# Side-chain changes in a minibinder against a Streptomyces ATP-binding cassette domain-containing protein

The target was an ATP-binding cassette domain-containing protein from Streptomyces.

Target sequence: MGRDFGEEMNQDGEEIVVLEGAVHGKTIDSPSVICDVNLVVRKGIFLAVMGPRESGRTTLLRSLAGQVQLTSGFLWRAPEAHDAVLCGGEFDERALDGPPRLLLVDDAGPAQCTLLRAAVDDGRAVAAVATTDDVTGAAAADAVLFMRRGRVVDMVAGSNPARVRQCLRRVGGEPET

Starting binder sequence: MKKRELSKREIEEEFLRIADELIRELGRISTETLLFKVVFNKAVEEFESRGYDTSLVKRNMRELYRLFKRRFRAFKAQ

Predicted starting complex, target first:
């Protein structure tokens, strides 16, 4: 008898990272930085992550890279994800040398989003996940995930910058956060 | 102060409205479990923003998943 949800992990060999119920806090006494995050990264996909400051985006990327210890929940990474590239503003075409890898880019600008899109489309990257504040760059992704208070609270298909902007205002439009 | 309560019907109606919207837009590029959790979290936040007690929503997660799963799988079969 299968589970009620979350049981279809890697059935076709296309999933390369799975987070299920992922929770991470920096200390025992701190609020969690990510709270019950569920995410699957599949081969050939580019995901963008947006949200206000301290929504958990950087910690999400580090979790996908295997660089944080989850307080609870489950992380699984296919072999293709074990040598993932985790970059910030230094990301450029040099990261694409060698075999295709999972690319994780924190605080990606427009040019970096364009490069990630191209690299995923032409097979130089297995998949990509980027945090960004740039609406046009995020709209180039296959989907944009919106985080608030450590949770993914909305998701939209890419290619519609107006809708991306609307959702970003909703999750970051709370006064005096 | 006591928050407003939700009926099961109100929960299912709003949840399915959100589910149908997101499935239509994202069902081809997302997975069943990821999209369910996004729909669920979005529903909880919308109810909380309107002052409802969401404990019944959370207690009914399993039933909501069964409703979502039927919708998602019907969509994928098209």
């Amino acid at each position: 008898m299968g589970r009620d949800f979350g049981e279809e992990m890697n059935q076709d060999g296309e999933e390369i990272v799975v987070l299920e119920g992922a929770v991470h806090g920096k200390t025992i006494d701190s609020p969690s930085v990510i709270c019950d995050v569920n995410l699957v990264v599949r081969k050939g996909i580019f995901l963008a992550v947006m949200g206000p400051r301290e929504s958990g985006r950087t910690t999400l990327l580090r979790s996908l890279a295997g660089q944080v210890q989850l307080t609870s929940g489950f992380l699984w990474r296919a072999p293709e994800a074990h040598d993932a590239v985790l970059c910030g503003g230094e990301f450029d075409e040099r990261a694409l040398d060698g075999p295709p890898r999972l690319l994780l880019v924190d605080d990606a600008g427009p040019a970096q989003c364009t490069l990630l899109r191209a690299a995923v489309d032409d097979g130089r990257a297995v998949a990509a996940v980027a945090t960004t504040d740039d609406v046009t760059g995020a709209a180039a992704a296959d989907a944009v995930l919106f985080m608030r208070r450590g949770r993914v609270v909305d998701m939209v298909a890419g290619s519609n910058p107006a809708r991306v902007r609307q959702c970003l205002r909703r999750v970051g439009g709370e006064p005096e956060t | 102060m006591k928050k407003r309560e939700l009926s099961k019907r109100e929960i299912e109606e709003e949840f399915l409205r959100i589910a149908d919207e997101l499935i239509r837009e994202l069902g081809r590029i997302s997975t069943e479990t990821l999209l369910f959790k996004v729909v669920f979290n979005k529903a909880v936040e919308e109810f909380e923003s309107r002052g409802y007690d969401t404990s019944l929503v959370k207690r009914n997660m399993r039933e909501l998943y069964r409703l979502f799963k039927r919708r998602f799988r019907a969509f994928k079969a098209q």

All structures and binding effects described here were computational predictions, not measurements.

## Leucine 26 to tyrosine

The predicted consequence of changing the binder's leucine 26 to tyrosine was greatly weakened binding. Leu26, in the first helix, had rested against Met155, Val156 and Ala157 on a target strand. With tyrosine, the binder could not be placed reliably on the target. The larger ring may have been hard to accommodate, and the starting design remained the running best.

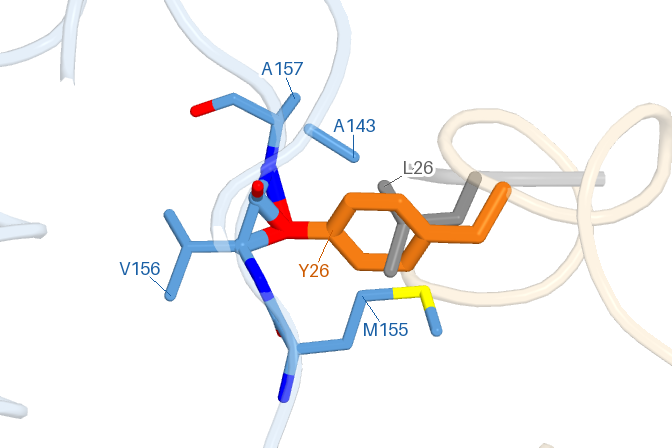
Leucine 26 to tyrosine beside target Ala143, Met155, Val156 and Ala157, with the old side chain gray, the new one orange and the target's residues blue. Each close-up shows one of several predicted models, with close polar atoms joined by dashes; the description keeps to bonds found in a majority of the models.

## Serine 30 to alanine

Changing serine 30 to alanine seemed to help predicted binding greatly. In the loop between the binder's first and second helices, both residues lay against target Met155, although the binder sat differently after the change. A methyl group plausibly suited the methionine's nonpolar surface better than a hydroxyl did. This candidate became the running best.

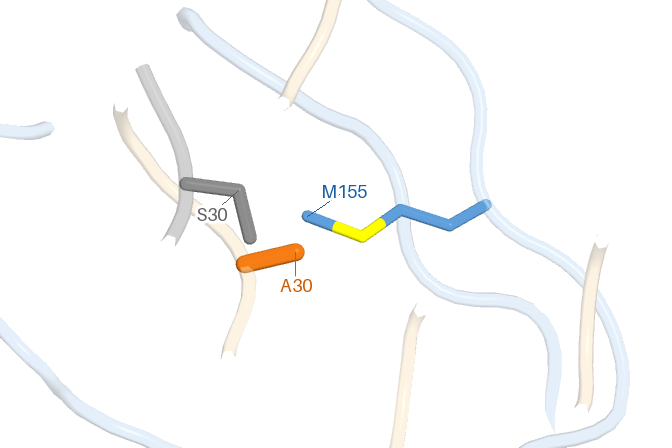
Serine 30 to alanine beside target Met155.

## Glutamate 25 to isoleucine

With glutamate 25 changed to isoleucine, modelled binding got much worse. Glu25, in the first helix, had formed a salt bridge with target Arg163, and the variant had no dependable bound arrangement. Isoleucine cannot pair with a positive charge, which may explain the loss. Glu25 was retained.

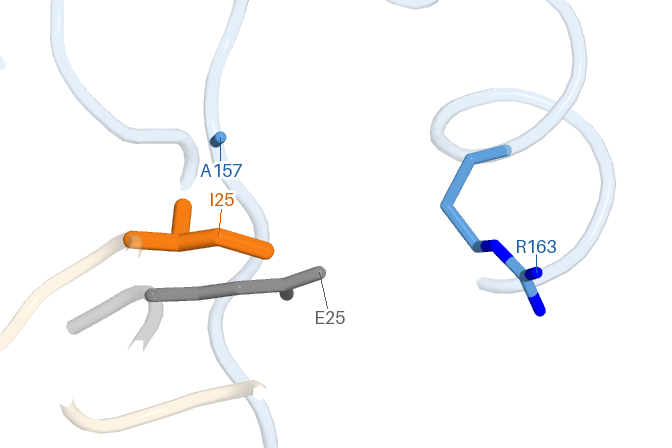
Glutamate 25 to isoleucine beside target Ala157 and Arg163.

## Serine 49 to methionine

The serine 49 to methionine variant had a predicted grip no tighter or looser than before. Neither side chain at this second-helix position kept up a contact with the target, and the change was not carried forward.

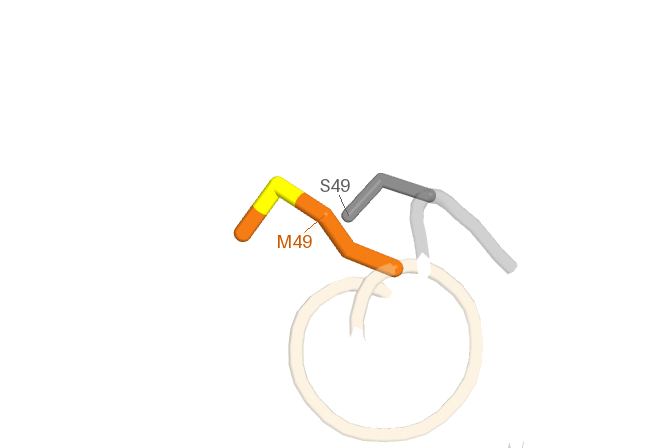
Serine 49 to methionine, with no target residue near enough to be drawn.

## Leucine 26 to proline

The leucine 26 to proline variant was predicted to be a far weaker binder than the running best. Leucine's packing against target Met155, Val156 and Ala157 gave way to an uncertain placement of the whole binder. Proline lacks the amide hydrogen needed for helical hydrogen bonding and probably distorted the first helix. Leucine stayed.

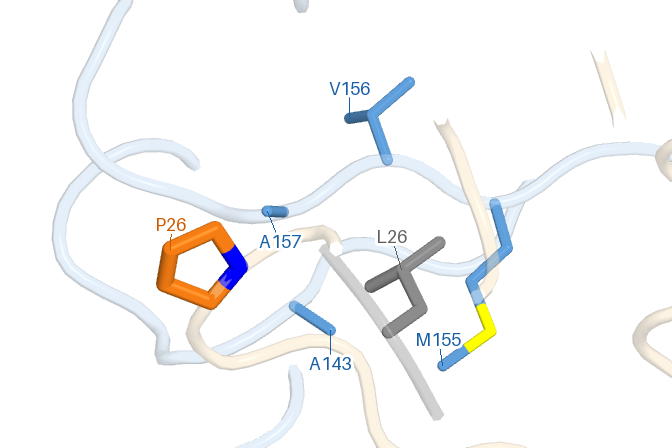
Leucine 26 to proline, laid onto the earlier design's pose, beside target Ala143, Met155, Val156 and Ala157.

## Arginine 28 to glycine

For arginine 28 to glycine, the computed verdict was a loss. Arg28, in the first helix, had made a backbone hydrogen bond to target Arg42, whereas glycine made no lasting contact. The binder shifted, bringing its Val38 against target Met155 and its Lys42 against target Asp154, but breaking the salt bridge between its Glu45 and target Arg170. Glycine's flexibility may have loosened the helix, and Arg28 was kept.

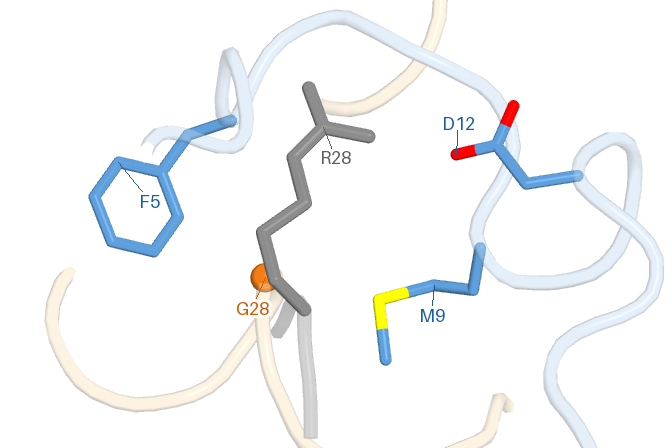
Arginine 28 to glycine, with target Phe5, Met9 and Asp12.

## Leucine 26 to asparagine

Changing leucine 26 to asparagine resulted in stronger predicted binding. Where leucine had only packed against the target strand, asparagine hydrogen-bonded to the backbone of Met155 and Ala157 while still touching both. A compact amide can satisfy exposed backbone groups, which may have been its advantage.

The binder also moved. Its Val38 met target Val152, and its Asn41 lay against target Arg151 and hydrogen-bonded to the Val152 backbone. Binder Ile29 and Leu34 lost contact with target Met155 and Val152, respectively, but a potentially repulsive approach of binder Lys76 to target Arg42 disappeared. This candidate became the running best.

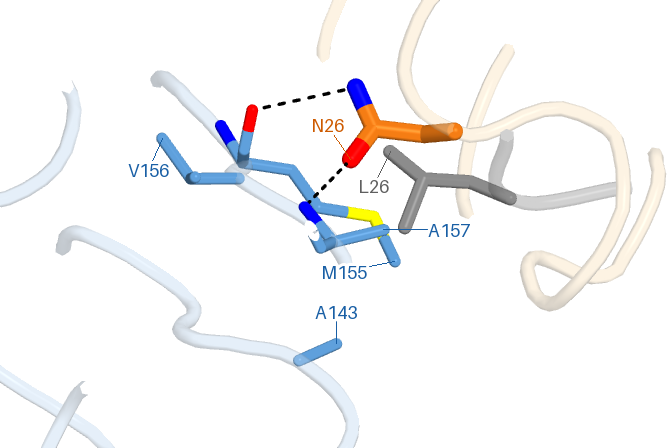
Leucine 26 to asparagine beside target Ala143, Met155, Val156 and Ala157.

## Glutamate 45 to phenylalanine

The glutamate 45 to phenylalanine change appeared to help computed binding. Glu45, in the second helix, had touched target Val153 and formed a salt bridge with Arg170. Phenylalanine instead nestled against target Arg148, Arg170 and Val171, while binder Asn26 stopped packing against target Ala157. Arginines offer flat charged groups and aliphatic stems to an aromatic ring, and that packing apparently outweighed the salt bridge. Phe45 joined the running best.

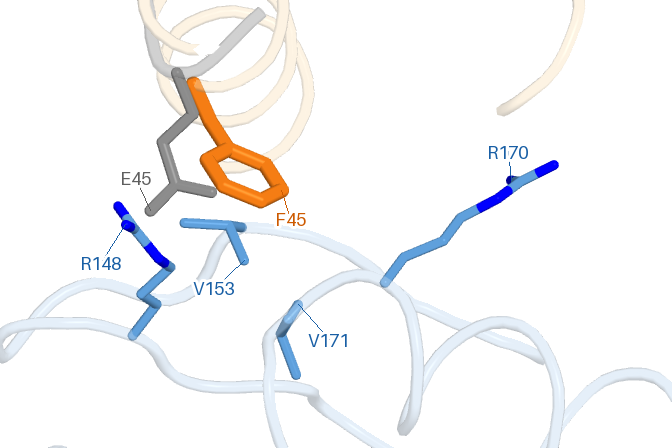
Glutamate 45 to phenylalanine among target Arg148, Val153, Arg170 and Val171.

## Asparagine 26 to histidine

When asparagine 26 was changed to histidine, predicted binding became much worse. Histidine kept the hydrogen bond to the target's Met155 backbone and packed along Met155, Val156 and Ala157, but lost the bond to Ala157. Binder Glu25 took up a bond to that backbone, and binder Leu34 reached target Leu39. However, binder Ile29 left target Ile45 and Asp142, and binder Ala30 left target Met155. The bulkier ring may have displaced these neighbours, and Asn26 was retained.

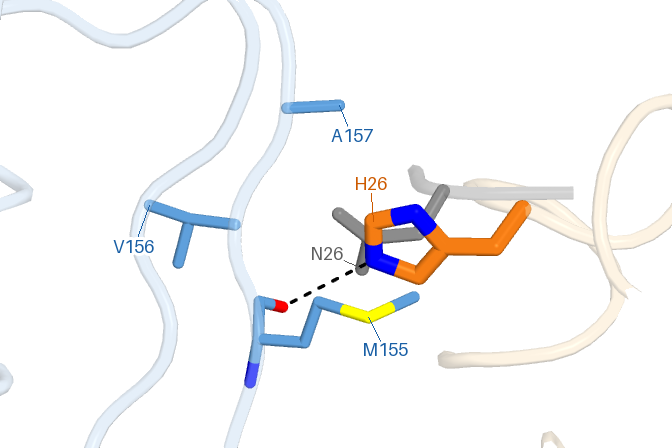
Asparagine 26 to histidine beside target Met155, Val156 and Ala157.

## Valine 38 to alanine

The valine 38 to alanine variant's modelled grip was far looser than before. From the second helix, valine had pressed against target Val152 and Asp154, whereas alanine only grazed that strand. The binder shifted, and its Lys37 ceased packing against target Asp36. The shorter side chain probably left the interface underfilled, and valine stayed.

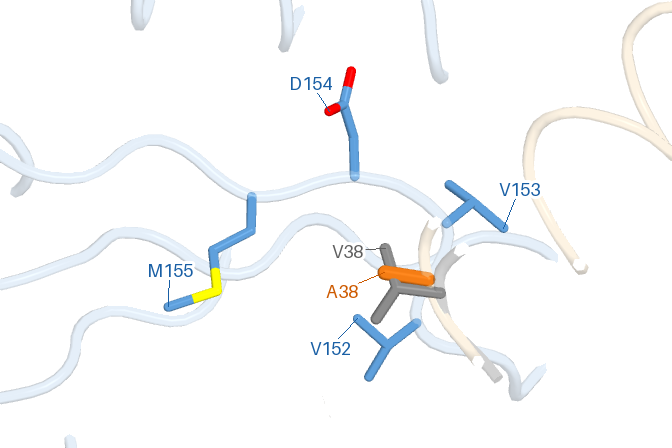
Valine 38 to alanine beside target Val152, Val153, Asp154 and Met155.

## Leucine 34 to methionine, valine 38 to isoleucine and serine 49 to methionine

The variant combining leucine 34 to methionine, valine 38 to isoleucine and serine 49 to methionine was predicted to bind more strongly than the running best. All three positions lay in the second helix. Met34 kept leucine's contacts with target Asn38 and Met155 and added Leu39, Val40 and Leu145. Ile38 added target Met155 to valine's contacts with Val152 and Asp154. Unlike serine, Met49 lay along target Arg170, Gly173, Glu174 and Pro175, with a hydrogen bond between its backbone and that of Glu176.

Elsewhere, binder Glu25 gained packing against target Val156 and Ala157 and a bond to the Ala157 backbone, while binder Lys37 lost packing against target Asp36. Fuller nonpolar packing was a plausible explanation, although this candidate alone could not apportion the credit. All three changes entered the running best.

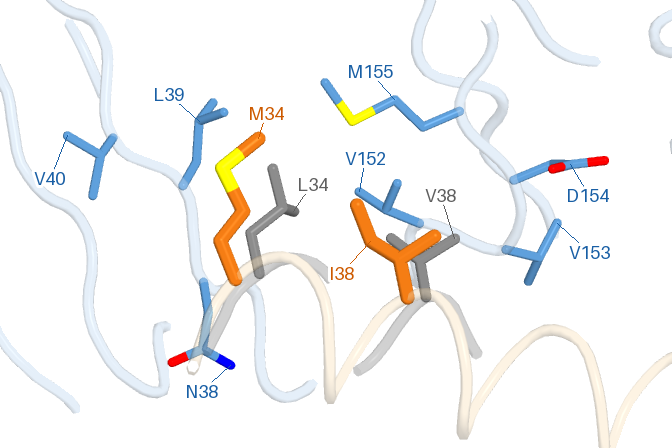
Valine 38 to isoleucine and leucine 34 to methionine, with target Asn38, Leu39, Val40 and Val152 through Met155.

## Glutamate 21 to aspartate

The computed verdict on glutamate 21 to aspartate was neutral. Glu21, in the first helix, had formed a salt bridge with target Arg163, which the shorter aspartate did not maintain. Binder Glu25 also paired with that arginine, perhaps making this bridge dispensable. The running best was unchanged.

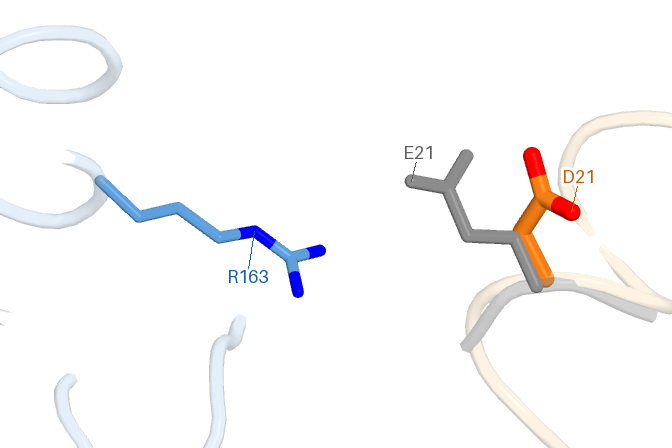
Glutamate 21 to aspartate near target Arg163.

## Glutamate 21 to aspartate, asparagine 26 to tyrosine and phenylalanine 45 to threonine

Together, glutamate 21 to aspartate, asparagine 26 to tyrosine and phenylalanine 45 to threonine led to greatly weakened predicted binding. Asp21 again lost the bridge to target Arg163. Tyr26 preserved the hydrogen bonds to the target's Met155 and Ala157 backbone and packed more broadly, but binder Glu25 lost its contacts with target Val156 and Ala157. Thr45 merely brushed target Arg148 and Val153, giving up phenylalanine's packing. Binder Glu48 paired with target Arg149 and binder Met49 reached target Arg148, while binder Lys42 came near the like charge of target Arg170.

Because Asp21 alone had been neutral, the changes at 26 and 45 were the likelier causes, though their shares were unresolved. None was carried forward.

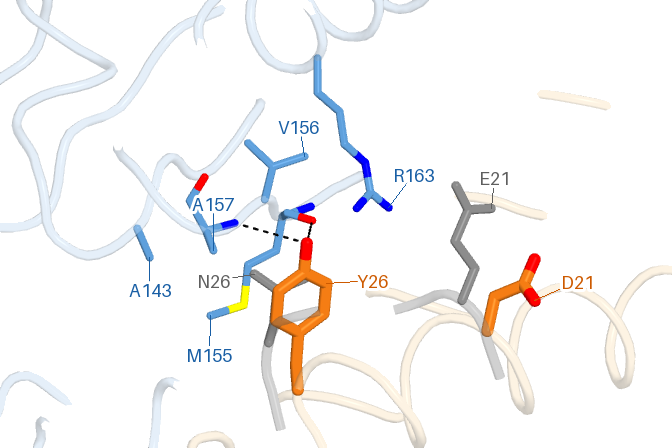
Asparagine 26 to tyrosine and glutamate 21 to aspartate, with target Ala143, Met155, Val156, Ala157 and Arg163.

## Lysine 37 to glycine

The lysine 37 to glycine change seemed to do nothing to predicted binding. Lys37, in the second helix, had formed a salt bridge with target Asp36 and leaned on Asn38. Glycine made only glancing contact with target Val152, while binder Thr33 moved against target Asn38, possibly compensating. The running best kept lysine.

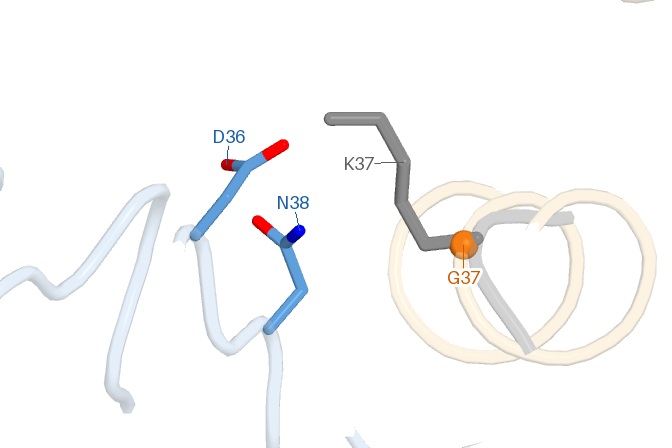
Lysine 37 to glycine near target Asp36 and Asn38.

## Asparagine 26 to leucine, methionine 34 to glutamine and methionine 49 to serine

With asparagine 26 changed to leucine, methionine 34 to glutamine and methionine 49 to serine, modelled binding got worse. Leu26 packed along target Met155 to Ala157 without asparagine's hydrogen bonds. Gln34 kept only target Asn38, losing Leu39, Val40, Leu145 and Met155, as might be expected of a polar group in a nonpolar patch. Ser49 gave up methionine's contacts, and binder Ile29 left target Asp142 and Met155. The loss could not be assigned to a single change, and the running best stood.

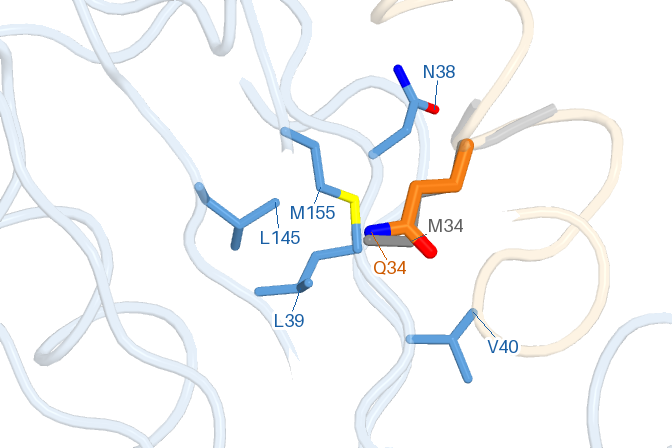
Methionine 34 to glutamine beside target Asn38, Leu39, Val40, Leu145 and Met155.

## Methionine 49 to serine

The methionine 49 to serine variant's predicted grip was about as tight as before. Serine only skimmed target Pro175 and Glu176, so methionine's extensive contacts with Arg170 and the nearby loop apparently contributed little. This suggested that the earlier three-change gain came from Met34, Ile38 or both. Met49 nevertheless remained in the running best.

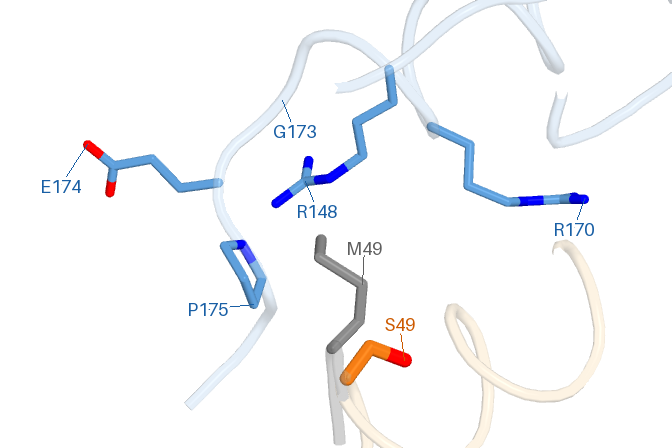
Methionine 49 to serine near target Arg148, Arg170, Gly173, Glu174 and Pro175.

## Glutamate 21 to leucine

The glutamate 21 to leucine variant was essentially no different from the running best in computed binding. Leucine lost the salt bridge to target Arg163 and made no persistent contact in its place. As with aspartate, the bridge appeared expendable, and the change was not adopted.

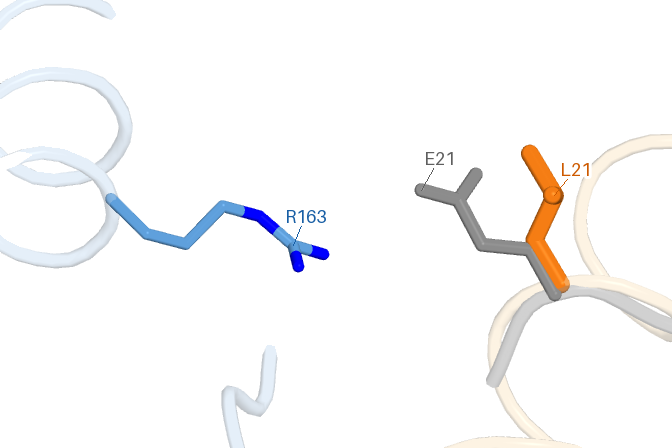
Glutamate 21 to leucine near target Arg163.

## Glutamate 48 to arginine

For glutamate 48 to arginine, the predicted verdict was neutral. Glu48, in the second helix, had scarcely reached target Pro175, and arginine had no stable partner on the target. The charge reversal probably lay too far out to matter, and Glu48 stayed.

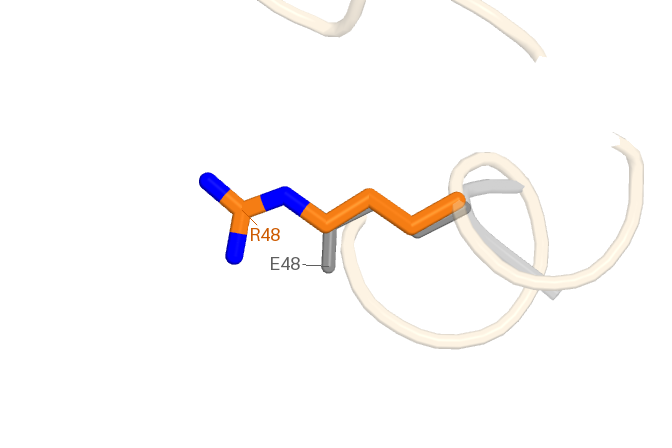
Glutamate 48 to arginine, with no target residue near enough to be drawn.

## The final design

The best design overall carried Asn26, Ala30, Met34, Ile38, Phe45 and Met49. It was predicted to bind far better than the starting design, with a confidently modelled interface.

Final binder sequence: MKKRELSKREIEEEFLRIADELIRENGRIATETMLFKIVFNKAVFEFEMRGYDTSLVKRNMRELYRLFKRRFRAFKAQ

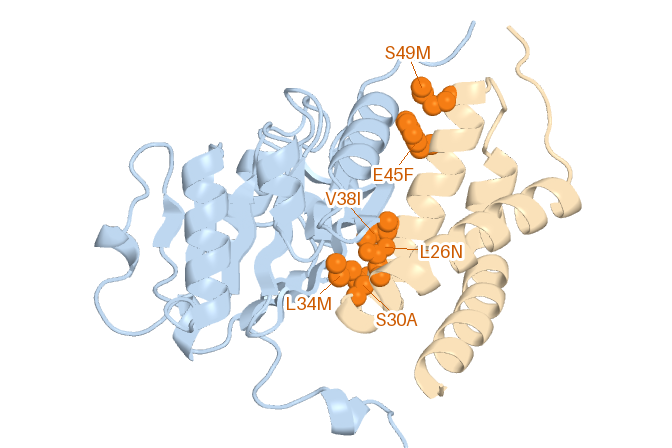
The final complex, with the target pale blue, the binder pale orange and the side chains that differ from the start as orange spheres.

## What the target wants from a binder

The predictions favored a binder fitted closely to the target strand from Val152 to Ala157. At binder position 26, they favored a compact polar side chain, asparagine, with hydrogen bonds to the target backbone. Around target Met155, they favored nonpolar packing, with alanine at binder position 30 and the pair of methionine at 34 and isoleucine at 38. On the flanks, they favored an aromatic ring at 45 against target Arg148, Arg170 and Val171, and glutamate at 25 facing target Arg163.

The changes to avoid were rings or proline at binder position 26, isoleucine at 25, glycine at 28 and a side chain as small as alanine at 38. Glutamine at 34 and threonine at 45 were also suspect, although each was tried only in combination. Positions 21, 37, 48 and 49 tolerated the substitutions tried, even where a salt bridge or broad packing disappeared, so a contact in the model did not always contribute to predicted binding.